# Reading a computational antibody design against an ArsR/SmtB family regulator

The antibody modelled here covers a compact patch of its target, a metalloregulator of the ArsR/SmtB family of transcription factors, from Microbacterium. The center of the patch is a short loop, and helical residues flank it on both sides. Proteins of this family are typically repressors that release DNA when they bind metal ions. Every structure and every binding outcome below is computed from modelled complexes of target and antibody; nothing has been measured.

Target sequence: MDEVEQEDMVFRALTDPTRRTILLLLGSAGQLSVSEISDHFPTIGRTAISAHLRVLREAGLVIEEKEGRRRLYQLGPNRASFAIEFLRQVYESSFVDEASGSRRGRPTREKQRDAQRFARRSVG
Starting VH and VL sequences: VH: QVQLQQSAAELARPGASVKMSCKASGYTFNNDHAHWIKQRPGQGLEWIGYIAITFNIIEYNQKFRDKTTLTADKSSSTAYMQLSSLTSEDSAVYYCARLVPKTRSFYYWGQGTLVTVSA VL: QAVVTQESALTTSPGETVTLTCRSSTGEITDDYHANWVQEKPDHLFTGLIGGTSYRIPGVPARFSGSLIGDKAALTITGAQTEDEAIYFCALAEDAEMVFGGGTKLTVL

Residues are counted sequentially along each chain, not by an antibody numbering scheme. The target loop runs from Phe41 to Gly45. Ser38, Asp39 and His40 lead into it, Arg46 and Thr47 follow it, and a separate helix contributes Thr21, Leu25 and Ser28. In the starting model, VH Phe55 and VH Ile57 cover that separate helix, VH His33, VH Tyr50 and VH Leu99 lie against target Pro42, and VH Lys102 and VH Arg104 form salt bridges with target Asp39. VL holds the far end of the loop, around target Thr43 to Thr47.

Each mutant below is compared with the parent sequence, meaning the best design so far. A mutant that is predicted to be better becomes the next parent sequence.

1. The first mutant is VH N31T/VH P101G/VL E97Q. It changes one residue in each of CDR-H1, CDR-H3 and CDR-L3. What happens when one loop gains a threonine while another loses its rigid proline? Result: The mutant is a better predicted binder than the starting design, and it becomes the parent sequence. VH Asn31 had no steady contact, whereas VH Thr31 rests against target Asp39 and His40. VH Pro101 had touched Asp39, and Gly101 keeps only a trace of that contact. VL position 97 stays at the margin of Thr43 either way. Nearby, VH His33 gains a hydrogen bond to the backbone of Asp39, and VH Ile57 reaches His40 and Phe41. The new Thr31 contact may help, but the three mutations were not separated.

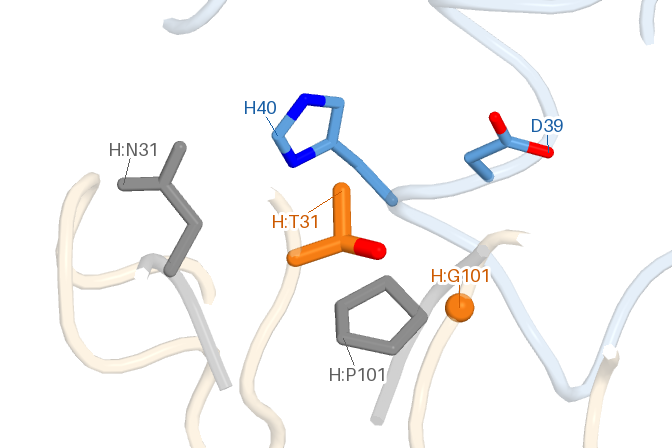
VH N31T and VH P101G near target Asp39 and His40, with the old side chains in gray, the new ones in orange and the target's residues in blue. Dashes in these pictures mark polar contacts in a single prediction; the text counts only contacts that most of the models share.

2. The next mutant carries a single mutation, VH H35M, at the end of CDR-H1. Does this spot prefer an aromatic ring that can hydrogen-bond, or a flexible, greasy chain? Result: Methionine is predicted to improve binding, and H35M is carried forward. VH His35 only grazed target Pro42, while Met35 makes a proper contact with it. The gain comes even though VH Tyr50 loses its hydrogen bond to the backbone of His40. A likely reason is that a nonpolar side chain suits a nonpolar proline better than histidine does.

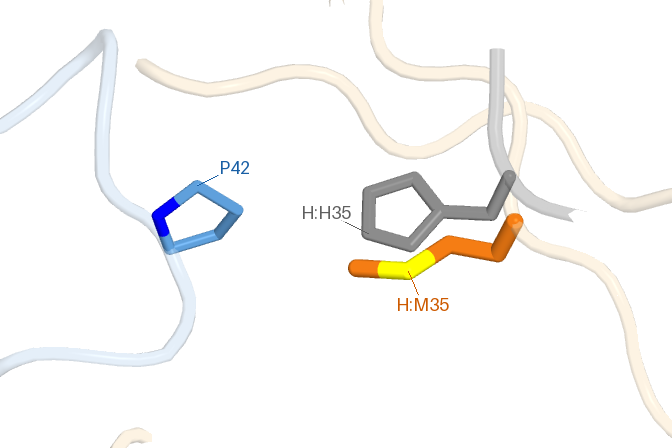
VH H35M beside target Pro42.

3. Now consider VH N30D/VH Y50K/VH F55Y, with one mutation in CDR-H1 and two in CDR-H2. Can the heavy chain accept a new negative charge, a lysine in place of a tyrosine, and an added hydroxyl? Result: The mutant is predicted to bind about as well as the parent sequence, which stays in place. VH Asp30 touches nothing, as Asn30 did before it. VH Tyr50 had lain against target Pro42 and Thr43; Lys50 gives that up for a hydrogen bond to the backbone of His40. VH Tyr55 keeps Phe55's contacts with Leu25, Ser28 and His40 and adds Ala29. Elsewhere, VH Glu59 gains a hydrogen bond to Thr43, but VH Met35 loses Pro42. The gains and losses may simply offset each other.

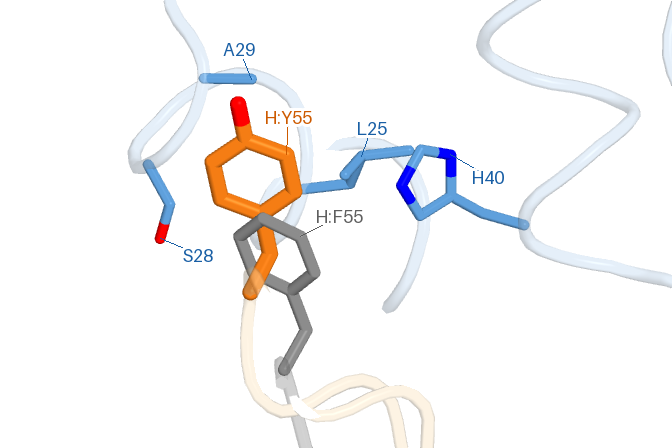
VH F55Y against target Leu25, Ser28, Ala29 and His40.

4. This mutant is VH G101N/VL E94T/VL A96N, which places polar side chains in CDR-H3 and CDR-L3. Would more hydrogen-bonding groups around the loop help? Result: It is a far poorer predicted binder, and the parent sequence is kept. Yet the contacts look respectable. VH Asn101 now touches target Asp39 more fully than Gly101 did, and VL Asn96 adds a hydrogen bond to Thr18 while keeping its backbone pairing with Thr43 and its contact with Ile44. VL position 94 remains marginal. The one listed loss is VH Thr31's contact with Asp39, which hardly accounts for so large a drop. The contacts leave this result largely unexplained.

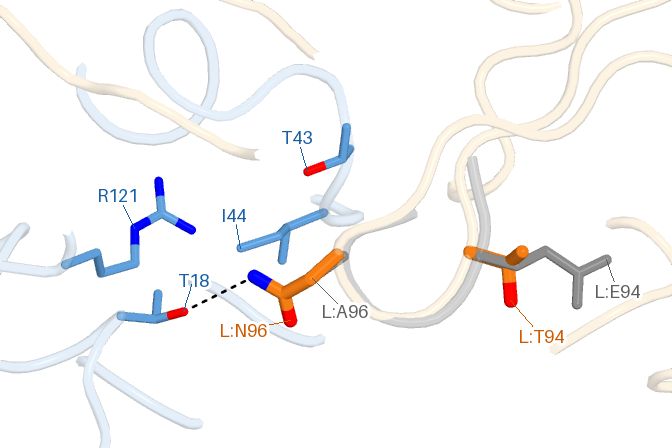
VL A96N and VL E94T near target Thr18, Thr43, Ile44 and Arg121.

5. Next comes VH E59Q/VH G101E, which removes a negative charge from the CDR-H2 region and places one in CDR-H3. Does it matter where the charge sits? Result: The mutant is expected to be a much weaker binder, so the parent sequence stands. VH Gln59 makes only faint contacts, spread over target Thr18, Phe41, Thr43 and Ile44, where Glu59 grazed Thr43 alone. VH Glu101 is as marginal to Asp39 as Gly101 was. VH Thr31 loses Asp39, and VH Arg104 loses its packing against Ser38. Bringing a negative side chain near negatively charged Asp39 is a plausible cost, although this pair cannot show which mutation does the harm.

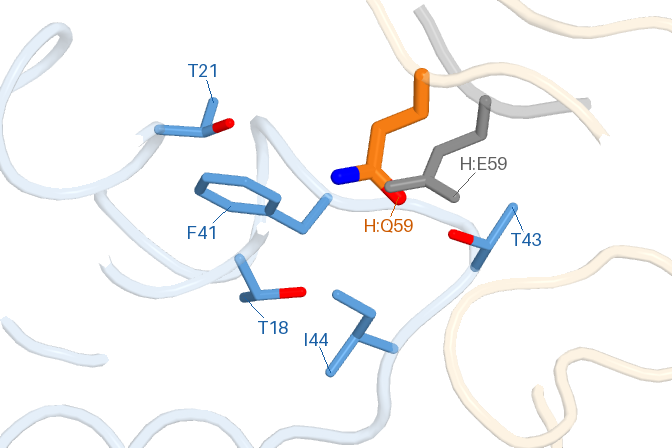
VH E59Q near target Thr18, Thr21, Phe41, Thr43 and Ile44.

6. The mutant VH F55Y/VH L99M/VH G101Y alters CDR-H2 once and CDR-H3 twice. Does a bulky aromatic at position 101 find a use? Result: The mutant is inferior by the score, and it is not carried forward. VH Tyr55 again keeps the phenylalanine's contacts and adds target Ala29, and VH Met99 still covers Pro42 as Leu99 did. VH Tyr101 lies against Asp39, but VH Thr31 loses its own contact there. VH Arg104 trades packing on Ser38 for a hydrogen bond to it. One possible reading is that the large Tyr101 displaces Thr31, though the three mutations arrived together.

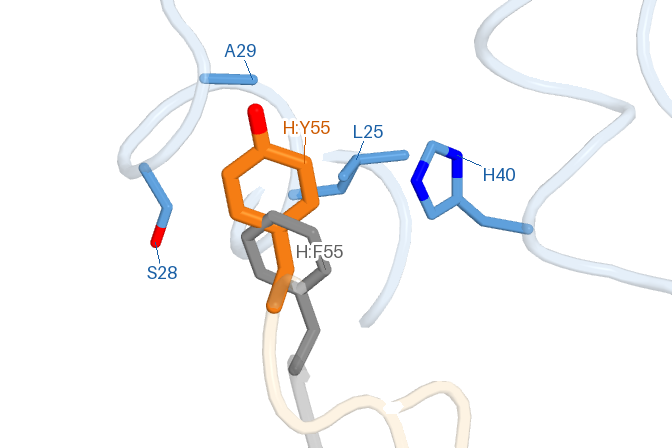
VH F55Y against target Leu25, Ser28, Ala29 and His40.

7. Here the mutant is VH L99T/VH G101F, both in CDR-H3. One mutation shrinks a greasy side chain, and the other adds a large one two residues away. Can the second make up for the first? Result: Binding is predicted to be severely impaired, and the parent sequence remains. VH Leu99 had rested on target Pro42; Thr99 makes no steady contact at all. VH Phe101 does not engage the target either, so even Gly101's slight touch on Asp39 disappears. Threonine is smaller and more polar than leucine, which probably suits Pro42 less well, but the share of each mutation is unknown.

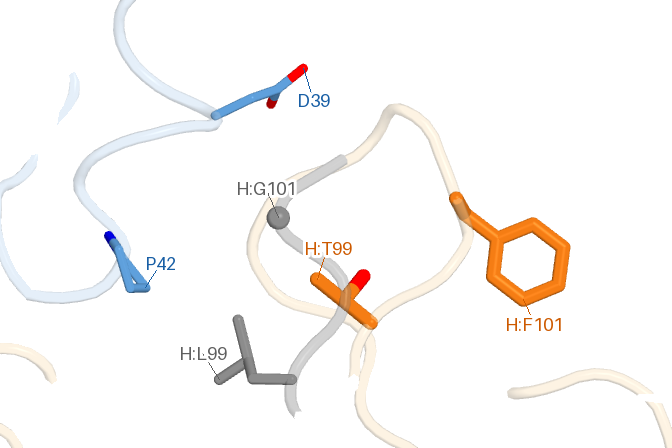
VH L99T and VH G101F near target Asp39 and Pro42.

8. This mutant, VH T103D/VL H34Y/VL A96K, changes CDR-H3, CDR-L1 and CDR-L3. Can VL get a better hold on the far end of the loop? Result: The mutant is superior by the score and becomes the new parent sequence. VL His34 had made a hydrogen bond to the backbone of target Pro42. Tyr34 instead lies against Gly45 and hydrogen-bonds to the backbone of Arg46. VL Lys96 retains Ala96's backbone pairing with Thr43 and its contact with Ile44. VH Asp103, like Thr103, has no steady contact. Tyrosine's larger ring and its hydroxyl group may explain part of the gain, but no mutant tests it alone.

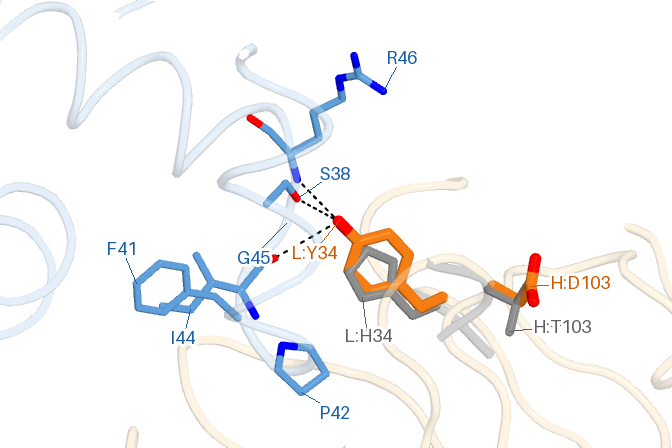
VL H34Y and VH T103D near target Ser38, Phe41, Pro42, Ile44, Gly45 and Arg46.

9. A single mutation, VH N30K, places a positive charge in CDR-H1. Is there anything nearby for it to hold? Result: The mutant is predicted to bind about equally well, so the parent sequence is unchanged. VH Asn30 had only brushed target His40, and Lys30 makes no steady contact. With so little interface at stake, a neutral outcome is unsurprising.

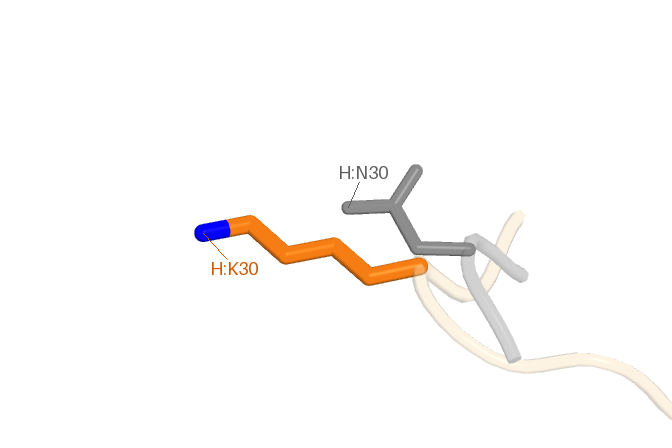
VH N30K, with no target residue close enough to be drawn.

10. The mutant VH H33L/VH G101L/VL D32Q touches CDR-H1, CDR-H3 and CDR-L1. What follows when two polar or charged residues change character and a glycine gains a side chain? Result: It is a far poorer predicted binder and is set aside. VH His33 had made a hydrogen bond to the backbone of target His40 and had packed against His40 and Pro42; Leu33 keeps only Pro42. VL Gln32 preserves Asp32's contacts with Gly45, Arg46 and Thr47 and adds packing on Thr47. VH Leu101 lies on Asp39, and VH Arg104 gains hydrogen bonds to the backbones of Phe41 and Ile44. Leucine's side chain cannot hydrogen-bond, so the change at position 33 is a reasonable suspect, though not an isolated one.

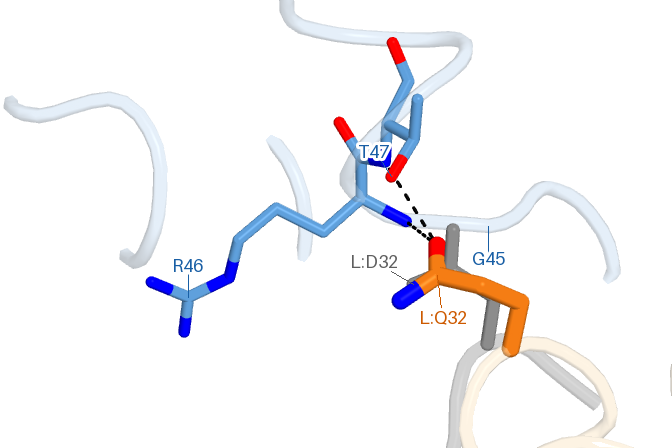
VL D32Q near target Gly45, Arg46 and Thr47.

11. VH M35L returns to the end of CDR-H1 with a single mutation. Both side chains are nonpolar, so does the shape matter? Result: Leucine is expected to make a weaker binder, and Met35 stays in the parent sequence. VH Met35 had rested on target Pro42, and Leu35 loses that contact. VH Arg104 gains hydrogen bonds to the backbones of Phe41, Pro42 and Ile44, but these do not rescue the prediction. Methionine's longer, unbranched chain probably reaches the proline where leucine falls short.

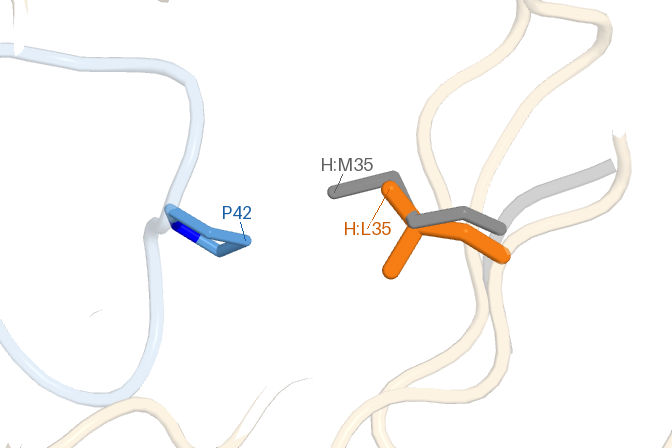
VH M35L beside target Pro42.

12. Consider VH T31S/VH I57V/VH G101L. Two side chains each lose one carbon, in CDR-H1 and CDR-H2, and Gly101 in CDR-H3 becomes leucine. Are such small trims harmless? Result: The mutant is predicted to bind far less well, and the parent sequence holds. VH Ser31 loses Thr31's contacts with target Asp39 and His40. VH Val57 only grazes Thr21, where Ile57 had also covered His40 and Phe41. VH Leu101 gains Asp39 and His40, but VH Met35 loses Pro42, VH Phe55 loses His40, and VL Tyr34 loses its hydrogen bond to Arg46. The smaller side chains probably leave part of the surface uncovered, while the contribution of Leu101 cannot be separated.

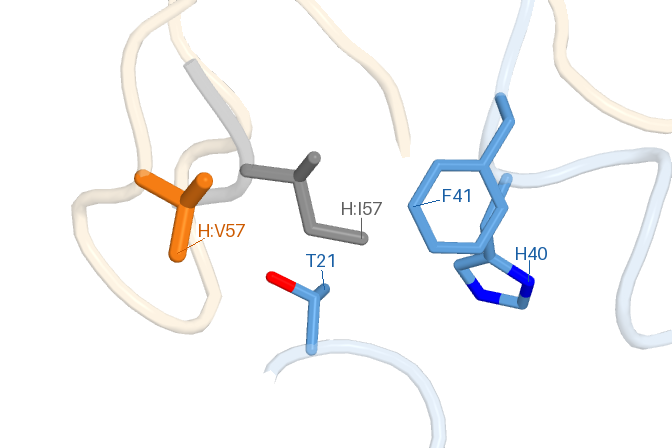
VH I57V near target Thr21, His40 and Phe41.

13. VH N30K/VH F55Y pairs a mutation in CDR-H1 with one in CDR-H2. Does the added hydroxyl at position 55 count for anything here? Result: There is no clear predicted change, and the parent sequence is retained. VH Lys30 has no steady contact. VH Tyr55 keeps target Leu25, Ser28 and His40 and adds Ala29. VH His33 shifts its hydrogen bond from the backbone of His40 to that of Asp39. Both rings are large and aromatic, which probably lets them cover the helix about equally well.

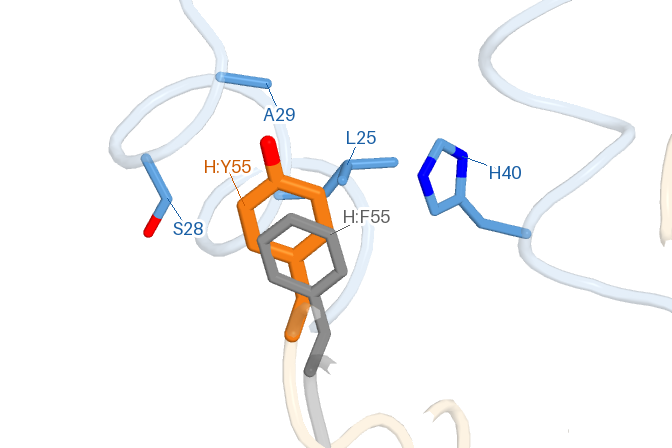
VH F55Y against target Leu25, Ser28, Ala29 and His40.

14. The mutant VH A52G/VL A35V alters two small residues, in CDR-H2 and CDR-L1, that have no steady contact with the target. Can such positions matter? Result: The mutant is a better predicted binder and replaces the parent sequence. Neither new residue touches the target. Around them, VH Arg104 gains hydrogen bonds to the backbones of target Phe41, Pro42 and Ile44, while VL Asp32 loses one to the backbone of Thr47 and VL Met98 loses its packing on Thr43. Any benefit must be indirect, and the contacts do not show how it arises or which mutation brings it.

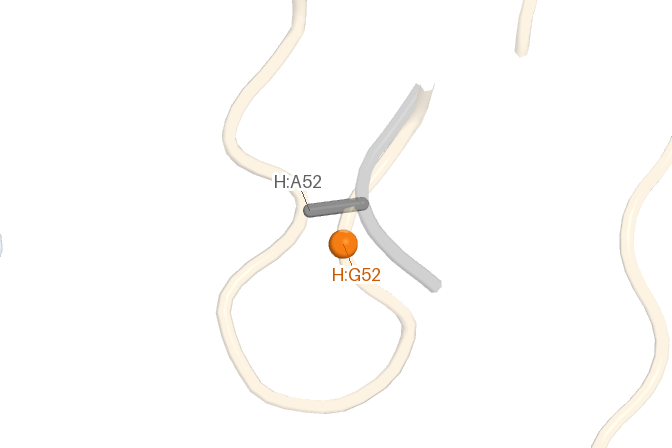
VH A52G, with no target residue close enough to be drawn.

15. VH G101E is tried alone in CDR-H3. What does a single negative side chain do at this spot? Result: It is predicted to impair binding severely, and the parent sequence is kept. VH Gly101 had barely met target Asp39; Glu101 packs against it, placing two negative charges close together. VL Tyr34 also loses its hydrogen bond to the backbone of Arg46. Repulsion between like charges is a likely contributor. It cannot be the whole story at this position, because mutants with uncharged side chains there also fared poorly, always alongside other mutations.

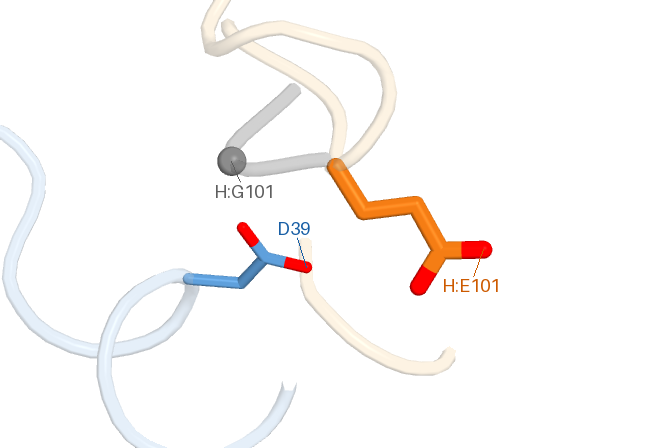
VH G101E beside target Asp39.

The best design overall is the VH A52G/VL A35V mutant, which includes every mutation carried forward before it. It is predicted to be a far better binder than the starting design.

Final VH and VL sequences: VH: QVQLQQSAAELARPGASVKMSCKASGYTFNTDHAMWIKQRPGQGLEWIGYIGITFNIIEYNQKFRDKTTLTADKSSSTAYMQLSSLTSEDSAVYYCARLVGKDRSFYYWGQGTLVTVSA VL: QAVVTQESALTTSPGETVTLTCRSSTGEITDDYYVNWVQEKPDHLFTGLIGGTSYRIPGVPARFSGSLIGDKAALTITGAQTEDEAIYFCALAEDKQMVFGGGTKLTVL

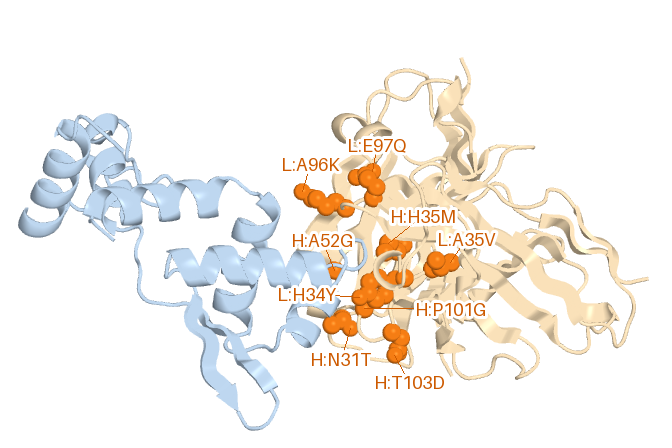
The whole final complex, with the target in pale blue, the binder in pale orange and the side chains that differ from the start as orange spheres.

What does this target want from a binder? The predictions favor a nonpolar center over target Pro42. At VH 35, methionine beats both histidine and leucine in single-mutation tests. VH Leu99 covers the same proline, and threonine there coincides with a large loss.

Beside it, VH 33 seems to need a side chain that both packs and hydrogen-bonds, as histidine does, and VH Thr31 adds contact with Asp39 and His40. Over the separate helix, VH 55 needs a large aromatic, with phenylalanine and tyrosine nearly interchangeable. VH 57 appears to favor isoleucine over the smaller valine. The evidence at 31, 33 and 57 comes from combined mutations, so it is suggestive only.

At the far end of the loop, VL Tyr34 and VL Asp32 hold Gly45 to Thr47, and VL 96 pairs with Thr43 through its backbone. Lysine at VL 96 appears in an improved mutant, and asparagine in a much poorer one, but neither was tested alone. VH Arg104 reaches several backbone groups of the loop, though those bonds alone do not guarantee a better prediction.

The clearest warning concerns VH 101. Glycine is favored, glutamate is strongly disfavored on its own, and every mutant carrying asparagine, tyrosine, phenylalanine or leucine there is also predicted to be poorer. More contact with Asp39 from this position is therefore no sign of improvement. VH 30, by contrast, makes little contact and tolerates change, so it offers little to gain.